# Editing a nanobody against a SpoIIAA family protein

A lone tyrosine, on a helix near the C-terminus, stood out among the many serines and alanines of this site. The target was a SpoIIAA family protein from Reinekea, or possibly one domain of it, and the binder was a nanobody.

Target sequence: MSQAEGAMSDVTVVVLPPRFDFQHHVVFTASYENFIANPTSSTLQLNFAQVTYLDTSALGMLMLLAKKNSASNASAGLVIVGAFGSCREMLEIANMSSYFDIR

Starting nanobody: EVQLVESGGGLVQPGGSLRLSCAASGFIIDFFLIAWFRQAPGKEREGVSGIRPGAGSTYYADSVKGRFTISSDNAKNTVYLQMNSLRPEDTAVYYCARGVGRADLWSNPEYYTYWGKGTLVTVSS

Computed backbone of the complex, before any changes:
């Protein structure tokens, strides 16, 4: 997964891999930590369009992002896009809308 | 099911005080930017004050600094606006809104997707 930074855009996008689980925790944390410390756009958008597998560890990784961002003075909006199928249902059942703007 | 319900508006004389409440449901305020906007008849909606309850950061329009105080009770999922030294120019419908923007863009209504129905504040002698 990678962070897409556009100097002319109001959105920073992180594209998540087809299988999003604990094996990705280091790479996922690296994809966002500089952004939440010094945001370069008003929102950080997590793109779930390719995600076909999502487990409870991944939910924990999302919660950690939300907690770190909410404590930051320079925090940005957190948005989830593109989630579908069972992954979308899992996000909804876990009440991730309490922490993210899910579109 | 995101809801924002304002209360506490009313009629008050110049120099008086009011406390507005914004009760939130369907989300946890700690993770969002919450702001009060106001709109007087025939005018555009303008930002009054904003808060990030998770960080405790607060923001104010220059016209209300020193007179208005925004706060939150995170356990009650509620945001408050204490309005002191009210002036006739403060007369407006006050709206509570939830946004996704950065703190430095707190007053831009384009970054707010959920809005309450508003509560009327009238300051008149």
């Amino acid at each position: 997964m990678s962070q897409a930074e556009g100097a002319m855009s109001d959105v920073t996008v992180v594209v998540l891999p087809p299988r999003f689980d604990f094996q990705h925790h280091v790479v996922f944390t690296a994809s966002y930590e500089n952004f939440i410390a010094n945001p370069t756009s008003s929102t950080l958008q997590l793109n779930f369009a390719q995600v076909t597998y999502l487990d409870t560890s991944a939910l924990g990784m999302l919660m950690l992002l939300a907690k770190k961002n909410s404590a930051s003075n320079a925090s940005a909006g957190l948005v989830i896009v593109g989630a579908f199928g069972s992954c979308r249902e899992m996000l909804e059942i876990a009440n991730m809308s309490s922490y993210f703007d899910i579109r | 099911e995101v809801q924002l319900v304002e209360s506490g508006g009313g009629l008050v004389q110049p120099g008086g005080s009011l406390r507005l409440s914004c009760a939130a449901s369907g989300f946890i305020i700690d993770f969002f930017l919450i702001a009060w906007f106001r709109q007087a008849p025939g005018k555009e909606r303008e930002g009054v004050s904003g808060i990030r309850p998770g960080a405790g950061s607060t923001y104010y329009a220059d016209s209300v600094k020193g007179r208005f105080t925004i706060s939150s009770d995170n356990a009650k999922n509620t945001v408050y606006l204490q309005m002191n030294s009210l002036r006739p120019e403060d007369t407006a419908v006050y709206y509570c809104a939830r946004g996704v923007g950065r703190a430095d863009l707190w007053s831009n209504p384009e970054y707010y997707t959920y809005w309450g129905k508003g509560t009327l504040v009238t300051v008149s002698s």

Every structure and outcome here came from prediction, and binding was never measured. Residues are numbered sequentially along each chain, without an antibody numbering scheme. Each round applied edits to the template, the best nanobody up to that point.

## Round 1: R52Y, G54A, V100Q

Together, R52Y, G54A and V100Q were predicted to diminish binding sharply. In CDR2, R52 had hydrogen-bonded to target S75, and G54 had grazed target S70. In CDR3, V100 had rested against target T43 and D101, with a backbone hydrogen bond to target G77. The variant could not be placed reliably, leaving the cause unresolved.

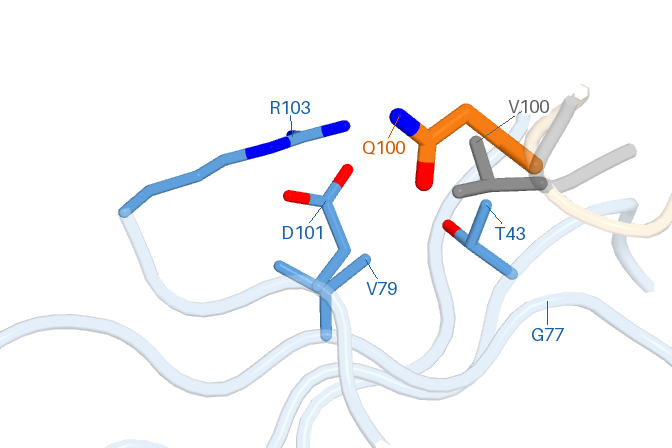
V100Q overlaid on the earlier pose, with the old side chain gray, the new one orange, and target T43, G77 and D101 blue. Each close-up shows one of several predicted models, with close polar atoms joined by dashes; the text counts only contacts that most of the models share.

## Round 2: F31S, R52K, G101K

With F31S, R52K and G101K, the nanobody was far less likely to bind, by the model. F31 in CDR1 had lain against target A66, K67, S70 and Y99, a surface serine could hardly cover. The lysines replaced target S75's partner and a glycine skimming target S42, S75 and G77. No dependable complex emerged to separate these effects.

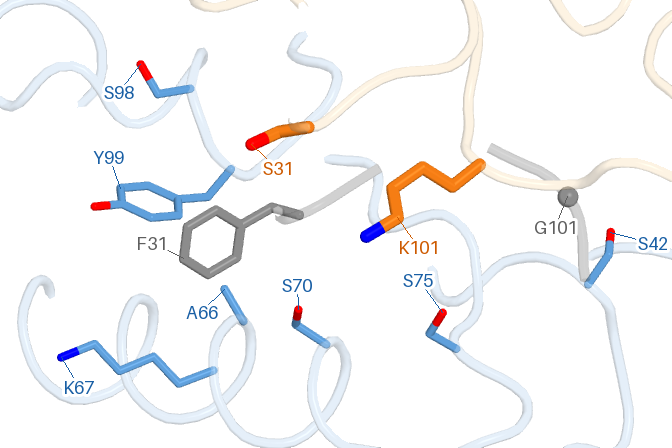
F31S and G101K with target S42, A66, K67, S70, S75 and Y99.

## Round 3: R52Q, R102K

The pair R52Q and R102K was predicted to diminish binding. Q52 still hydrogen-bonded to target S75, now including its backbone, and K102 touched target S41 and S42 as the arginine had. These similar contacts did not explain the decline.

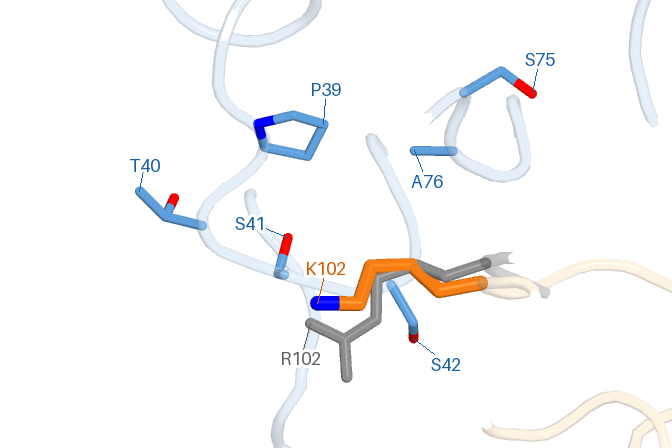
R102K beside target S41 and S42.

## Round 4: G54W

G54W alone made the nanobody much less likely to bind, by the model. Glycine had only brushed target S70, and the tryptophan variant had no trustworthy placement. The large ring may have lacked room, or CDR2 may have needed glycine's backbone freedom.

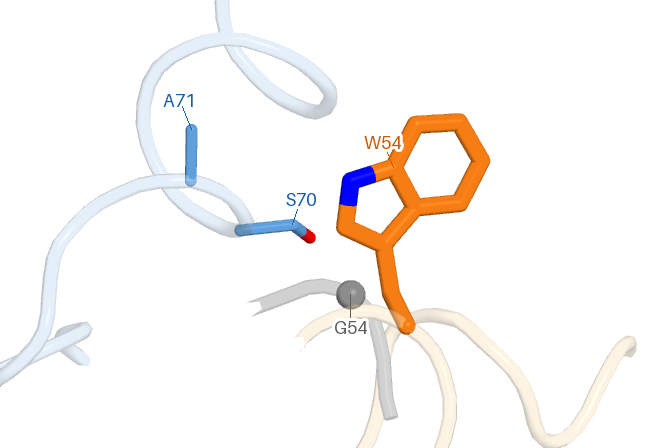
G54W near target S70 and A71.

## Round 5: I28W

I28W, in CDR1, was predicted to diminish binding. Tryptophan kept isoleucine's backbone hydrogen bond to target S98 and its contact with target S98 and Y99, and added a hydrogen bond to that tyrosine. The contacts offered no reason for the loss, a reminder that an extra bond need not improve a design.

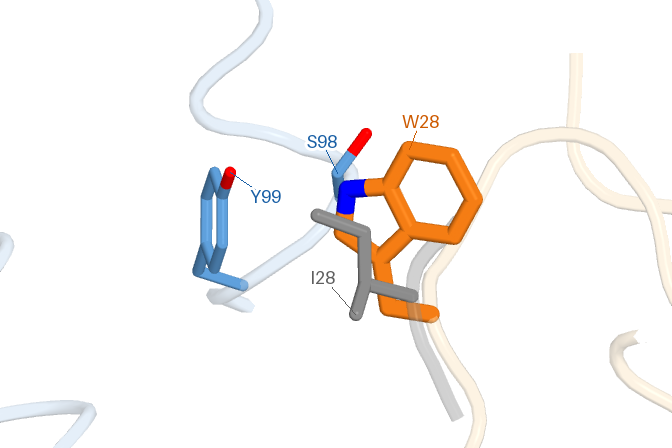
I28W beside target S98 and Y99.

## Round 6: F32Y, A55S, R102L

Combining F32Y, A55S and R102L left the nanobody far less likely to bind, by the model. F32 had nestled against target S98, Y99 and F100, A55 had shared a backbone hydrogen bond with target S70, and R102 had met target S41 and S42. All three loops changed and the variant's position was uncertain, so no single edit could be blamed.

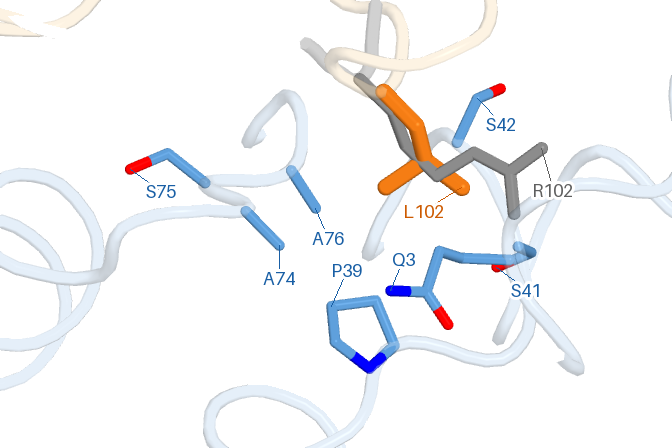
R102L near target P39, S41 and S42.

## Round 7: F31Y

F31Y was predicted to boost binding, and the variant replaced the starting design as the template. Tyrosine covered the same target residues as phenylalanine: A66, K67, S70 and Y99. Its hydroxyl perhaps suited this partly polar surface, although no new hydrogen bond appeared to account for the gain.

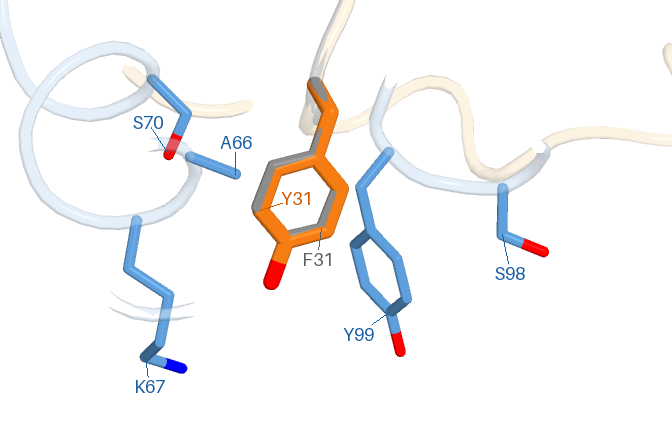
F31Y against target A66, K67, S70 and Y99.

## Round 8: V100F, T113N

With V100F and T113N, the nanobody was more likely to bind, by the model, and both edits were carried forward. Binder F100 made a backbone hydrogen bond to target T43 in place of valine's contacts with target T43, G77 and D101. N113 hydrogen-bonded to target D101, which threonine had scarcely reached. An amide is a good partner for a carboxylate, but either edit could have supplied the benefit.

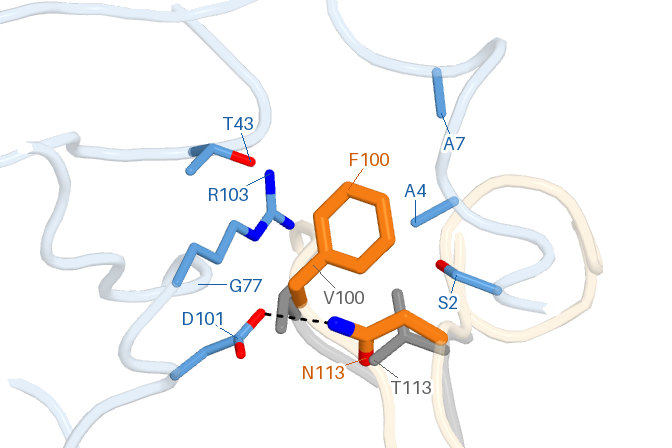
V100F and T113N with target T43, G77, D101 and R103.

## Round 9: R102S, A103R, L105N

The CDR3 edits R102S, A103R and L105N were predicted to boost binding, and all entered the template. R102 had by then spread across target P39, S41, S42 and A76, with a backbone bond to S42; serine touched and hydrogen-bonded to S42 alone. Binder R103 leaned on target A74, giving up alanine's backbone bond to target S75. N105 hydrogen-bonded to target D10 and S42, where leucine had only grazed S42.

Elsewhere, binder G101 gained a backbone bond to target G77, while R52 lost its hydrogen bond to target S75 but stayed in contact. Small polar side chains plausibly suited these polar target loops, though no edit was tested alone.

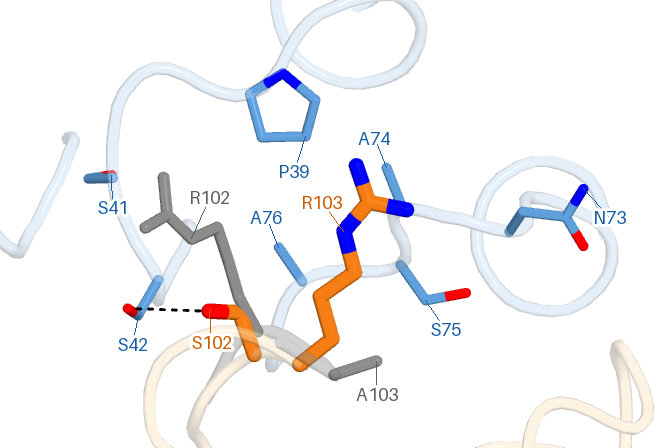
R102S and A103R with target S42, A74 and S75.

## Round 10: R52S, S102Q, R103F

A steep fall in binding was predicted for R52S, S102Q and R103F. The original residues had touched target S75, S42 and A74, respectively, and the variant found no convincing arrangement. Shortening position 52, lengthening the hydrogen-bonding serine or losing the charge at binder position 103 could each have contributed.

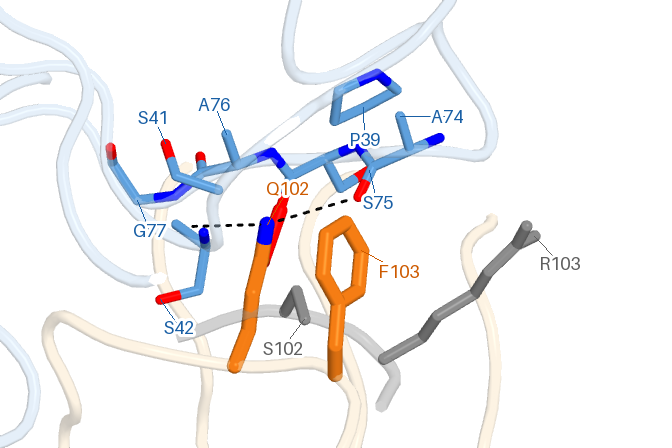
S102Q and R103F near target S42, A74 and S75.

## Round 11: F32Y, R98Q

F32Y with R98Q was far less likely to bind, by the model. F32 had contacted target S98 through D101, and binder R98 had formed a salt bridge with that aspartate, which neutral glutamine cannot do. Without a reliable complex, this remained a possible cause alongside the added hydroxyl, also present in round 6.

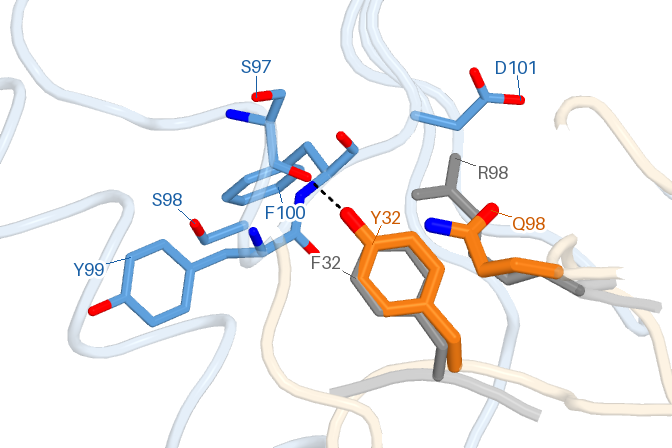
F32Y and R98Q near target S98, Y99, F100 and D101.

## Round 12: F100Y

F100Y was predicted to diminish binding. The backbone hydrogen bond to target T43 survived, so the contacts left the result unexplained. The same added hydroxyl had helped at position 31, but here it may have been harder to accommodate.

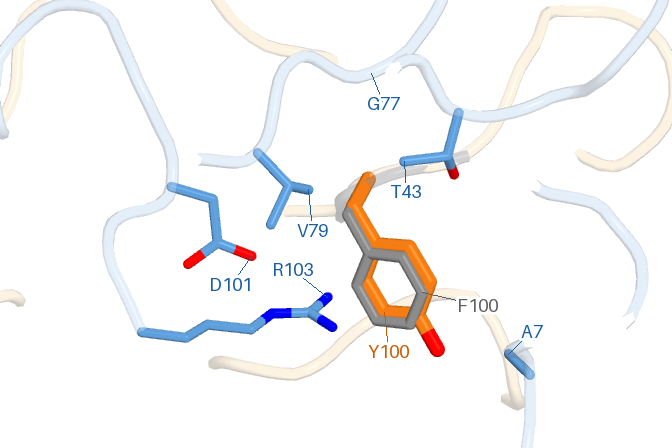
F100Y near target T43, G77 and V79.

## Round 13: Y31N, Y59F

After Y31N and Y59F, the nanobody was much less likely to bind, by the model, and could not be positioned with confidence. Y31 had covered target A66, K67, S70 and Y99, whereas Y59 had merely skimmed target N73. Losing the ring at 31 seemed the likelier cause, consistent with round 2 but unproven.

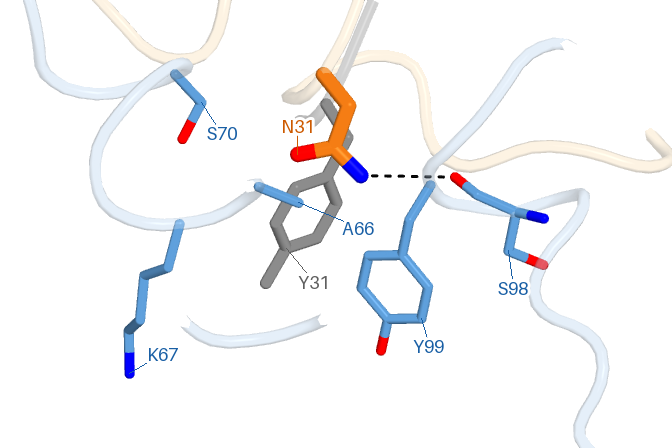
Y31N near target A66, K67, S70 and Y99.

## Round 14: F27P

On its own, F27P was predicted to diminish binding greatly. F27 had rested on target S98, and no credible complex was obtained with proline. Proline removes the aromatic ring and restricts the backbone, which may have disturbed CDR1 next to I28's hydrogen bond.

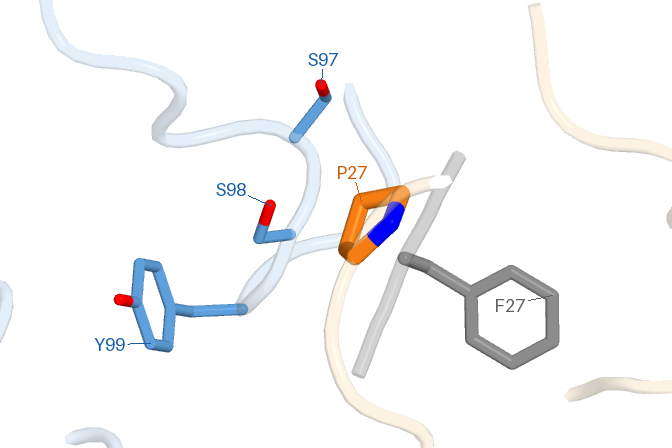
F27P overlaid on the earlier pose, near target S97, S98 and Y99.

## Round 15: R52K, G54K

R52K and G54K made the nanobody far less likely to bind, by the model. Yet K52 hydrogen-bonded to target S75, which arginine had only touched, and K54 pressed on target S70 more than glycine had. These contacts did not explain the drop, although losing glycine had also accompanied large declines in rounds 1 and 4.

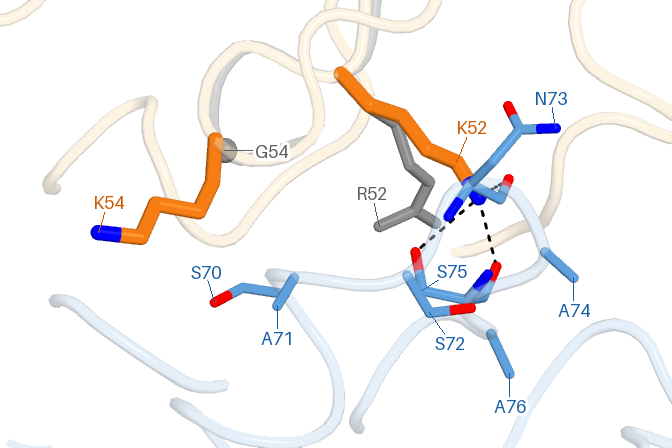
R52K and G54K with target S70 and S75.

## Round 16: G26R, F27Y, Y31R

The CDR1 edits G26R, F27Y and Y31R were predicted to diminish binding severely. G26 had lain at the fringe of target S97 and S98, F27 against S98, and Y31 across the patch containing target K67. Arginine near that lysine might have been repelled, but the variant's placement was too uncertain to tell.

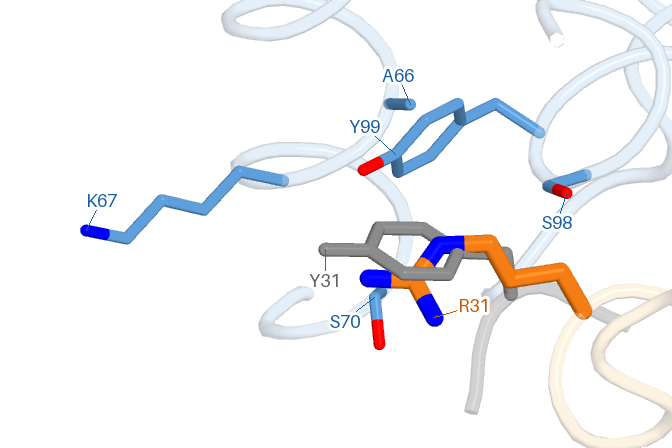
Y31R near target K67, S70 and Y99.

## Round 17: R52Y, G101N, S102T

With R52Y, G101N and S102T, the nanobody was much less likely to bind, by the model. Y52 kept contact with target S75 and bonded to its backbone, but N101 lost glycine's bond to target G77, and T102 touched target S42 without hydrogen-bonding. Also lost were F27's contact with target S98 and the bonds from N105 and Y111 to target S42 and D10, respectively. Extra bulk in CDR3 may have shifted the interface.

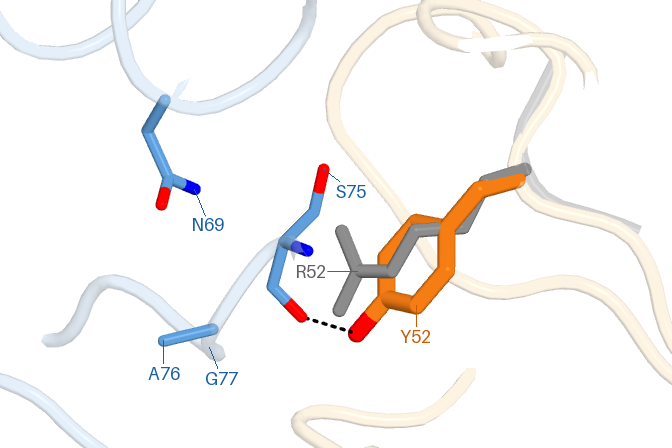
R52Y beside target N69, S75 and A76.

## What this target wants from a binder

The best design came from round 9 and carried F31Y, V100F, R102S, A103R, L105N and T113N. By the model, it was far more likely to bind than the starting nanobody, and its interface was predicted with confidence.

Final nanobody: EVQLVESGGGLVQPGGSLRLSCAASGFIIDYFLIAWFRQAPGKEREGVSGIRPGAGSTYYADSVKGRFTISSDNAKNTVYLQMNSLRPEDTAVYYCARGFGSRDNWSNPEYYNYWGKGTLVTVSS

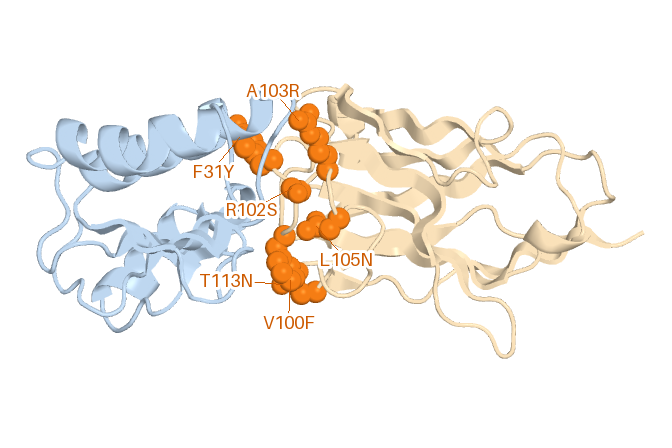
The final complex, with the target pale blue, the binder pale orange and the changed side chains as orange spheres.

The predictions favored a hydrophobic and aromatic CDR1 around target S98 and Y99: F27, I28, Y31 and F32. In CDR2, they favored keeping R52 against target S75, glycine at 54, and A55's backbone bond to target S70.

In CDR3, the preferred design paired R98 and N113 with target D101, and S102, N105 and Y111 with target S42 and D10. Binder F100 and G101 made backbone bonds to target T43 and G77, while binder R103 lay on target A74. Many of these residues were tested only in combination, so their separate value remained uncertain.

The clearest edits to avoid, each predicted to diminish binding alone, were F27P, I28W, G54W and F100Y. Variants that replaced R52, F32 or G101, or removed the ring at 31, also fared worse, though always alongside other edits.